Redesigning a minibinder for an actinomycete IclR-ED domain protein

The starting design is a 92-residue minibinder that lays its first strand alongside a strand of its target, an IclR-ED domain-containing protein from Actinomycetes. All structures and binding effects here are model predictions, and none is an experimental finding.

Target sequence: MVYVAKLGGHRQAKAPSRLGGRMPLHATAIGKALLAHAPDEVRAQVLSGPLTRLAPRTITAPRVLEQQLDKILKEGVAFEFEESAVGIVCVGAPIVDGSDAVVAAVSVTGPATRFHPRQHAASVRVAAAGIAATLARRAALMAPDD

Starting design: QGNDLYFNLVFLKSEDAFYDLEDEADADEIEIYVDGKPVTMDEAFKLAREKAKLKNKKVLGVTIRIDEDISPEVLERFGGFAAKLLEVFLKN

The predicted pose of the binder on its target:
């Protein structure tokens, strides 16, 4: 069985990484993976803004979030342990282009009772690398020659 | 049942898309549902092409429900499928 992307701005597919049509950058594995590699201005804006509590385990202290983002930069993987919603856990990875700018992120999400994100970190990083390679090949075919 | 796993991709069409990630009105997603049954690759890509023609936002989301055991091979397959859907979306 496969769900694929949903087109439209309002109600999303039942993917746990979106809450009411928003993707909280500080409280989701995908959001933190994107944020870790975001432009300095975006990262600073999120760290200085409200870190809304969505669940008991949401990271709401900017220094704690910043430490996680630095770890994601080092390890290439982001985790979420019931931070966007109780019972939801995730592992994700950023997808960067040849200039190390983030262009996407990928994740696997599942119930805390049955899914153990750390066991799948390497596989998610490999999937992210595969997508990055496809995007790099497409960009080379589409870019003006120099 | 209630124990579903999901593979997700979020793609940013441009750097300014970061400002759209937290605003529902500015985000686009392509959804192609497989109702718990196998679908052909051609059916999935046809739906992606039709949905891609409605793109008017800076963010693309892909969500795939996983109804099999997670393994490196499963994740590689879903990553490859998501990348191909993204290629279709960006081409149109």

Residues belong to the binder unless marked as the target's. Tyr6, Asn8, Val10 and Leu12 make backbone hydrogen bonds along the target strand from Val103 to Thr109. On the first helix, Phe18 rests in a hydrophobic patch and Glu22 forms a salt bridge with target Arg22. The third helix leans against target Ile131, Thr134 and Leu135, while the second strand meets the target's N-terminal segment. Each mutant is built from and compared with the parent, the best design so far.

1. Problem: What happens with Tyr6 to Val, Glu29 to Gln and Glu31 to Phe? Solution: The predicted effect is negative, so the parent stays. Val6 keeps the backbone bond to target Thr109 but loses contact with target Pro16. Neutral Gln29 gives up the salt bridge to target Arg18, which Phe31 now touches instead of target Ala13. The binder also shifts, and no single mutation can be blamed.

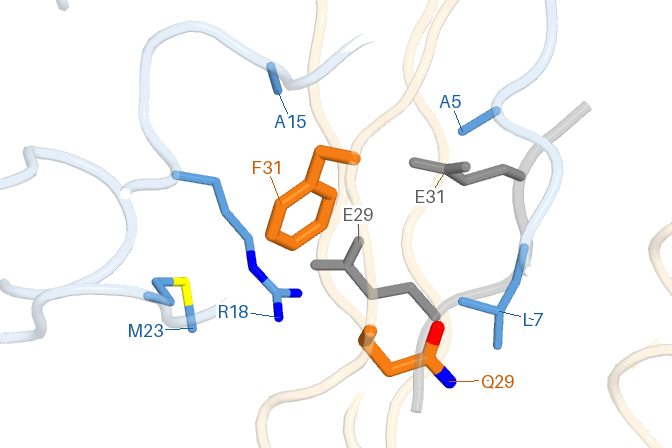
Glu31 to Phe and Glu29 to Gln near target Leu7, Ala15 and Arg18, with old side chains gray, new ones orange and target residues blue. Here and below, any dashes link polar atoms that lie close in one sampled model; the text follows the consensus of the predictions, so the two can differ.

2. Problem: How do Asp28 to Glu and Ile64 to Thr fare? Solution: The modelled interface is about as good as before, and neither is kept. The longer Glu28 reaches target Gly8 and hydrogen-bonds to the backbone of target Gly9, while position 64 stays out of contact. Hydrophobic contacts lost elsewhere may offset the gain.

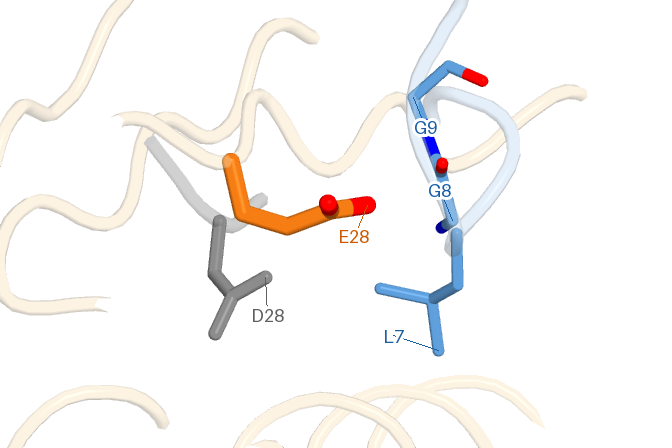
Asp28 to Glu beside target Leu7, Gly8 and Gly9.

3. Problem: What comes of Glu29 to Ile with Ile30 to Ala? Solution: Predicted affinity is essentially unchanged, and the parent stays. Ile29 cannot form the salt bridge to target Arg18, and little Ala30 loses contact with target Ala5. Both interactions appear dispensable.

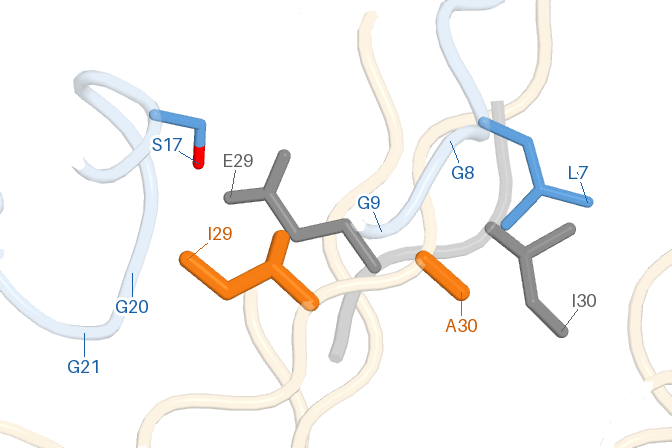
Glu29 to Ile and Ile30 to Ala near target Leu7, Ser17 and Gly21.

4. Problem: What about Ile30 to Ser, Glu31 to Asp and Ile32 to Phe? Solution: The predicted effect is neutral, so all are dropped. Ser30 only grazes target Ala5, Asp31 moves from target Ala13 to Lys6, and Phe32 leaves target Val4 for a backbone bond with Ala5. The second strand seems to have several comparable ways to sit.

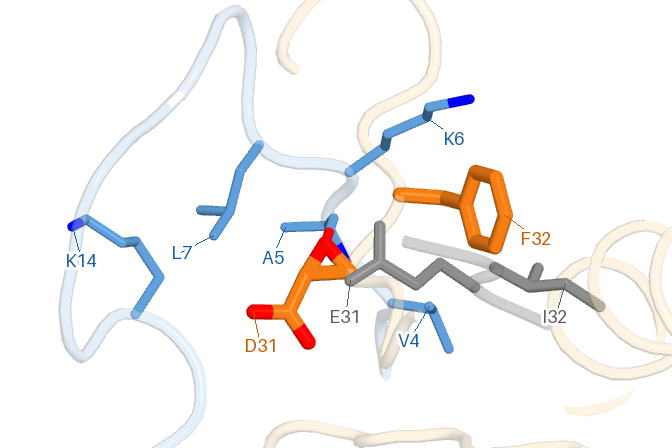
Glu31 to Asp and Ile32 to Phe beside target Val4, Ala5 and Lys6.

5. Problem: What do Leu5 to Phe, Ile32 to Val and Arg65 to Glu do? Solution: The modelled interface holds level, and the parent remains. Leu5 touches target Phe115, whereas the broader Phe5 also covers target Gly110, Pro111 and Arg114. Glu65 finds target Lys6 and Leu7, but Val32 loses target Val4. Extra contact brings no net gain here.

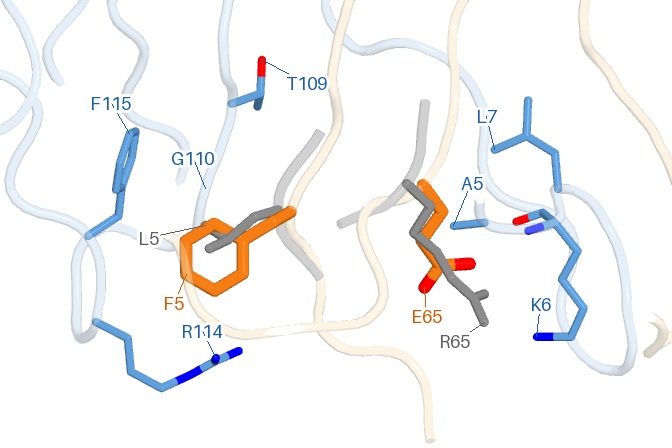
Leu5 to Phe and Arg65 to Glu, with target Lys6, Leu7, Arg114 and Phe115.

6. Problem: And Leu5 to Phe with Tyr19 to Glu and Glu24 to Val? Solution: Little change in affinity is expected, and none is kept. Phe5 spreads over the same target residues again. Glu19 loses the tyrosine's contact with target Val42, and Val24 trades a salt bridge to target Arg18 for contact with target Met1 and Tyr3.

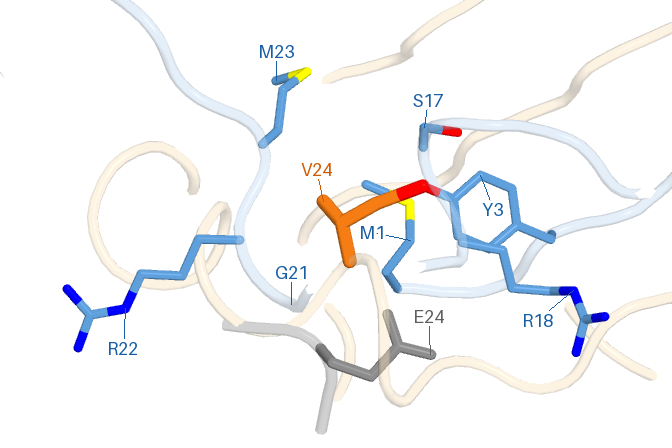
Glu24 to Val near target Met1, Tyr3 and Arg18.

7. Problem: What follows from Gly36 to Trp and Val62 to Met? Solution: The predicted effect is negligible, leaving the parent in place. Position 36 has no lasting contact with either side chain, and Met62 loses the valine's contact with target Val4, apparently a minor one.

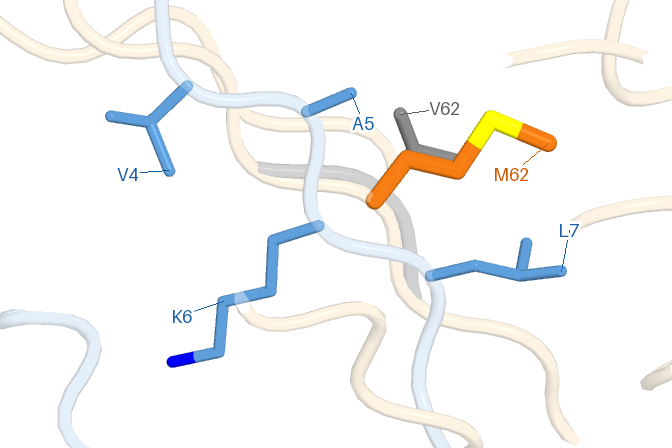
Val62 to Met, with target Val4, Ala5 and Lys6.

8. Problem: How does the design take Leu21 to Met and Ile70 to Leu? Solution: The modelled interface neither improves nor deteriorates, so the parent stays. Met21 lets go of target Met23 and Leu25, while Leu70 adds target Phe115 to its contact with His120. These hydrophobic changes may cancel.

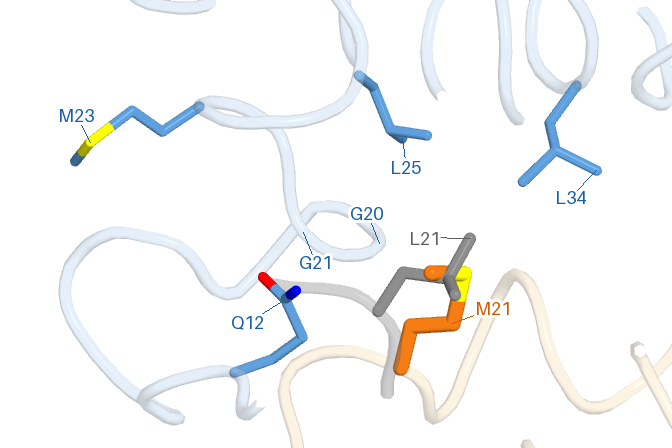
Leu21 to Met near target Gly21, Met23 and Leu25.

9. Problem: What is the result of Ile30 to Arg and Leu85 to Met? Solution: Predicted affinity stays about the same, and both are dropped. Arg30 leaves target Ala5 and just brushes target Val4, while position 85 remains uninvolved. Position 30 evidently need not be hydrophobic.

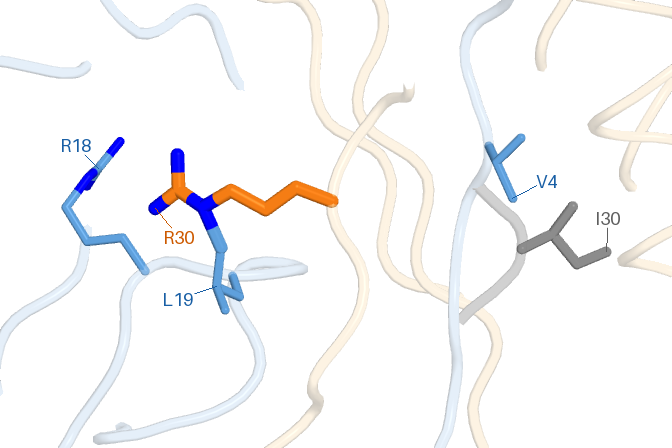
Ile30 to Arg near target Val4, Arg18 and Leu19.

10. Problem: What happens with Leu12 to Phe, Ile30 to Trp and Leu60 to Asp? Solution: The predicted effect is strongly negative, and the parent stays. In the parent, Leu12 pairs with target Val103, Ile30 touches target Ala5, and Leu60 has no stable target contact. The mutant cannot be placed reliably, so its contacts offer no explanation. Larger rings might crowd the interface, or Asp60 might unsettle the binder's fold.

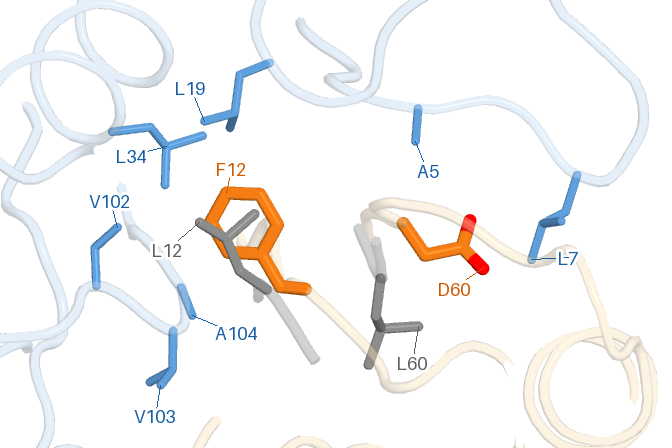
Leu12 to Phe and Leu60 to Asp, with target Leu34, Val102 and Val103.

11. Problem: How do Tyr6 to Trp, Ile32 to Val and Tyr33 to Asp fare? Solution: The modelled interface is comparable to the parent's, and none is kept. Trp6 swaps target Pro16 for Lys6, Gln12 and Ala15, preserving the backbone bond to target Thr109. Val32 loses target Val4, and Asp33 gives up only glancing contacts.

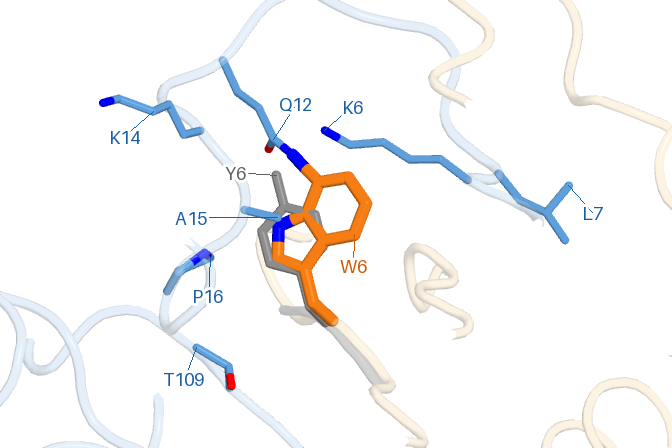
Tyr6 to Trp among target Lys6, Gln12, Ala15 and Thr109.

12. Problem: What about Asp4 to Glu and Glu24 to Asp? Solution: No real change in affinity is expected, so the parent remains. Position 4 still only skims the target around Pro111. The shorter Asp24 loses the salt bridge to target Arg18, which again seems expendable.

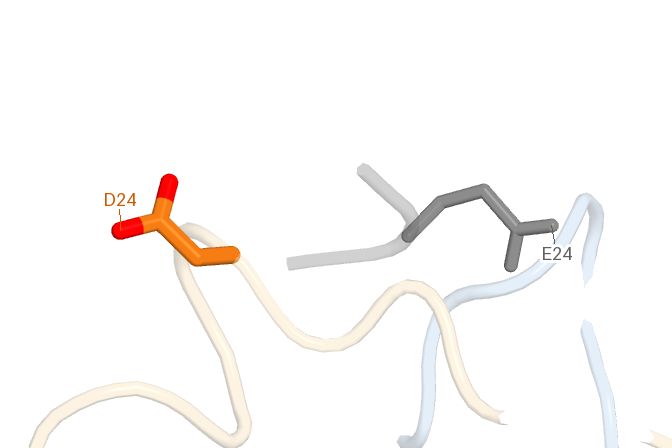
Glu24 to Asp, with no target residue near enough to draw.

13. Problem: What comes of Glu24 to Phe with Glu31 to Asp? Solution: The predicted effect is neutral, and both are dropped. Phe24 replaces that salt bridge with a hydrophobic contact to target Met23, while Asp31 loses target Ala13. Position 24 appears to accept very different chemistry.

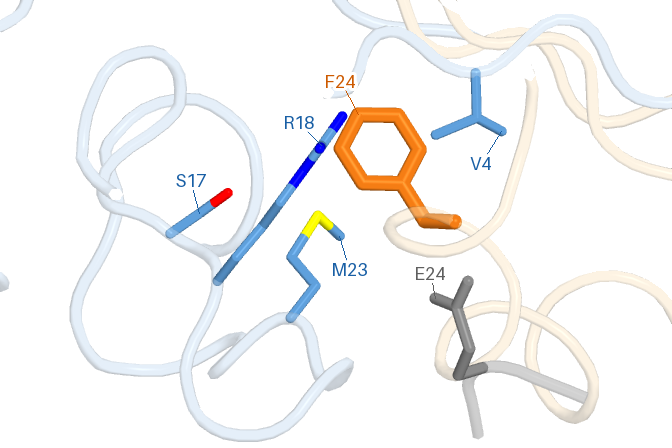
Glu24 to Phe near target Arg18 and Met23.

14. Problem: What do Tyr19 to Gln and Lys91 to Arg do? Solution: Predicted affinity holds steady, and the parent stays. Like Glu19 earlier, Gln19 loses target Val42 at no evident cost. Position 91 remains positively charged and only grazes target Arg138.

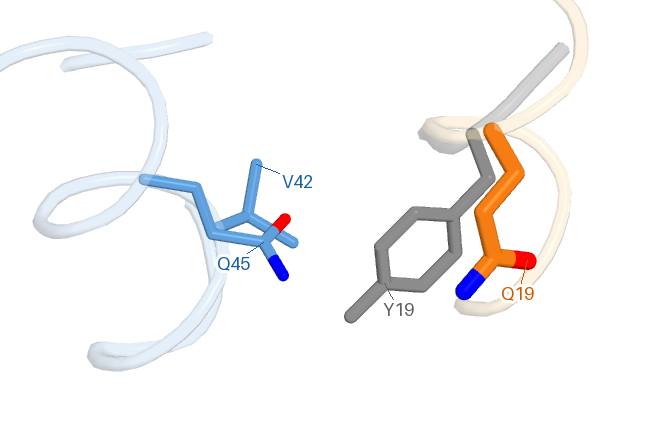
Tyr19 to Gln, with target Val42 and Gln45.

15. Problem: How does the design take Phe18 to Trp and Tyr33 to Asp? Solution: The modelled interface improves, and this mutant becomes the parent. Trp18 meets the same target residues as Phe18: Leu34, Ala38, Pro39, Val42 and Val102. Its larger ring plausibly fills this hydrophobic patch better. Asp33 makes no lasting contact, but neither mutation is tested alone, so the credit is uncertain.

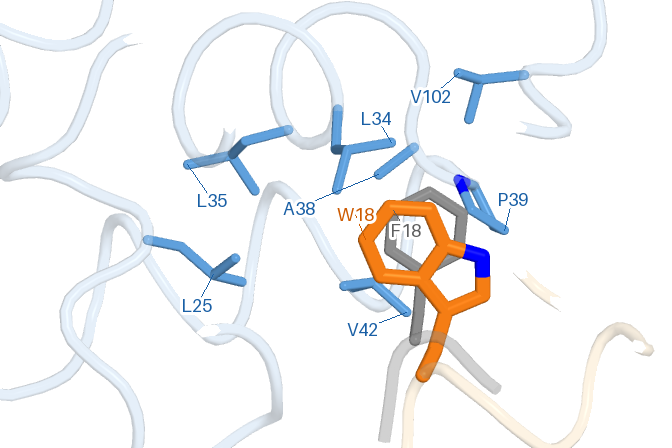
Phe18 to Trp among target Leu34, Ala38, Pro39, Val42 and Val102.

16. Problem: What follows from Phe7 to Ile, Leu9 to Phe and Leu21 to Val? Solution: The trio is expected to enhance affinity greatly, and all three join the parent. Ile7 largely withdraws from target Val106, while position 9 keeps that contact with an aromatic ring. Val21 meets target Leu25, where the parent's Leu21 only brushes target Arg22. As the binder shifts, Trp18 also reaches target Leu25, and Glu22 gains a backbone bond to target Met23. Redistributing bulk may let strand and helix seat better together.

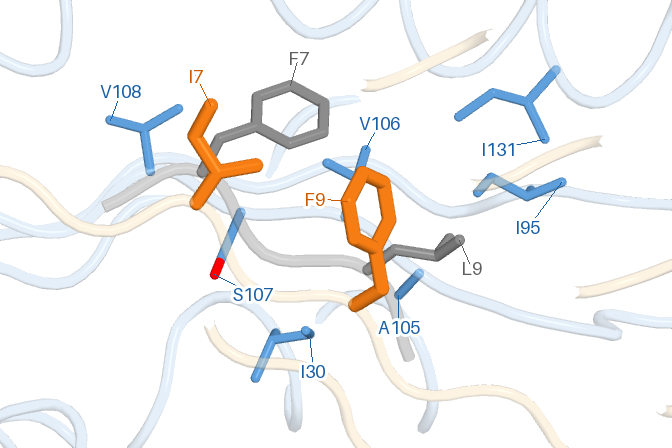
Leu9 to Phe and Phe7 to Ile near target Val106, Val108 and Ile131.

17. Problem: What is the result of Glu24 to Gly and Ile70 to Phe? Solution: The predicted effect is negative, so neither is kept. Position 24 has no stable contact before or after. Phe70 adds target His120 to its contact with Val108, but the binder shifts, and Glu22 and Ala25 lose side-chain contact with target Met23. Flexible glycine may weaken the helix, or the ring may nudge the binder aside.

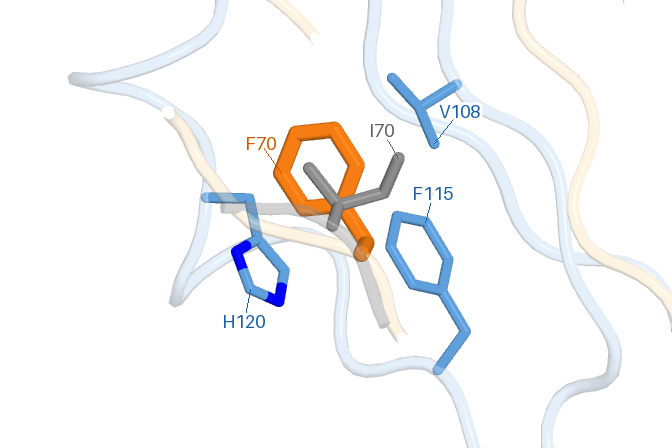
Ile70 to Phe beside target Val108, Phe115 and His120.

18. Problem: What happens with Glu22 to Leu and Ile70 to Phe? Solution: The pair is expected to reduce affinity sharply, and the parent stays. Leu22 touches target Val42, abandoning the salt bridge to target Arg22 and the hydrogen bonds to the backbone of target Met23 and Leu25. Phe70 reaches target Phe115 and His120, and Glu24 picks up target Arg22, but Trp18 loses target Leu25. Since the previous mutant also carries Phe70, losing Glu22's polar network is a likely reason for the steeper decline.

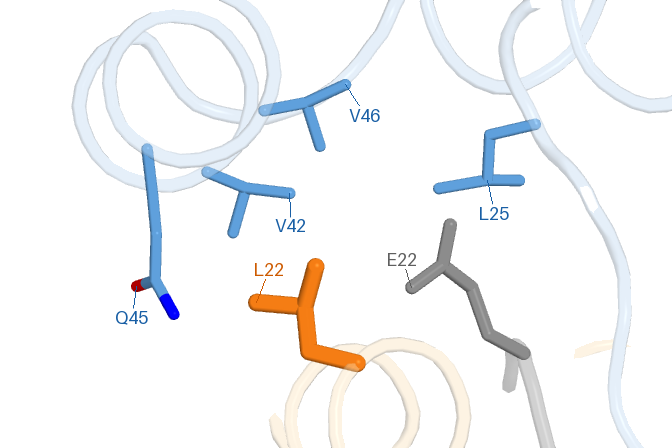
Glu22 to Leu near target Leu25, Val42 and Gln45.

The best design is mutant 16, with a confidently modelled interface predicted to be far better than the starting one. It carries Phe7 to Ile, Leu9 to Phe, Phe18 to Trp, Leu21 to Val and Tyr33 to Asp.

Final design: QGNDLYINFVFLKSEDAWYDVEDEADADEIEIDVDGKPVTMDEAFKLAREKAKLKNKKVLGVTIRIDEDISPEVLERFGGFAAKLLEVFLKN

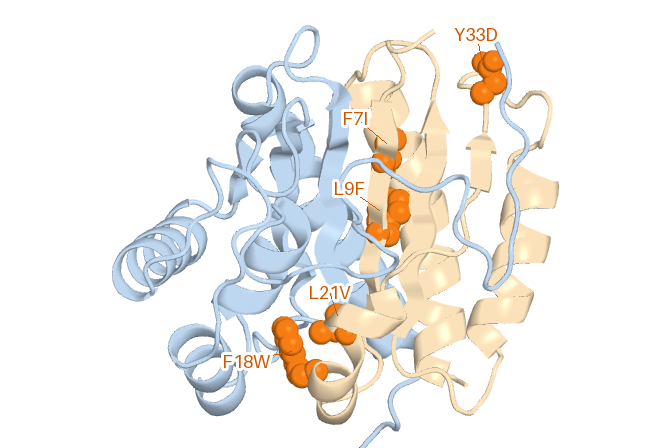
The final complex, with the target pale blue, the binder pale orange and the changed side chains as orange spheres.

For this target, the predictions favor backbone pairing through positions 6, 8, 10 and 12, with Asn8 hydrogen-bonding to target Ser107 and Thr109. They favor hydrophobic side chains along that strand, particularly Ile7 with Phe9, combined with a large aromatic at 18 and compact Val21 beside target Leu25. Acidic Glu22 suits target Arg22 and the neighboring backbone, while the third helix covers target Ile131 and Leu135 with Ala82 and Leu86.

Salt bridges to target Arg18 and extra contacts along the second strand appear to offer little. The predictions argue against replacing Glu22 with leucine, putting Phe at 70, or combining Phe12, Trp30 and Asp60, though each warning comes from mutants with several changes.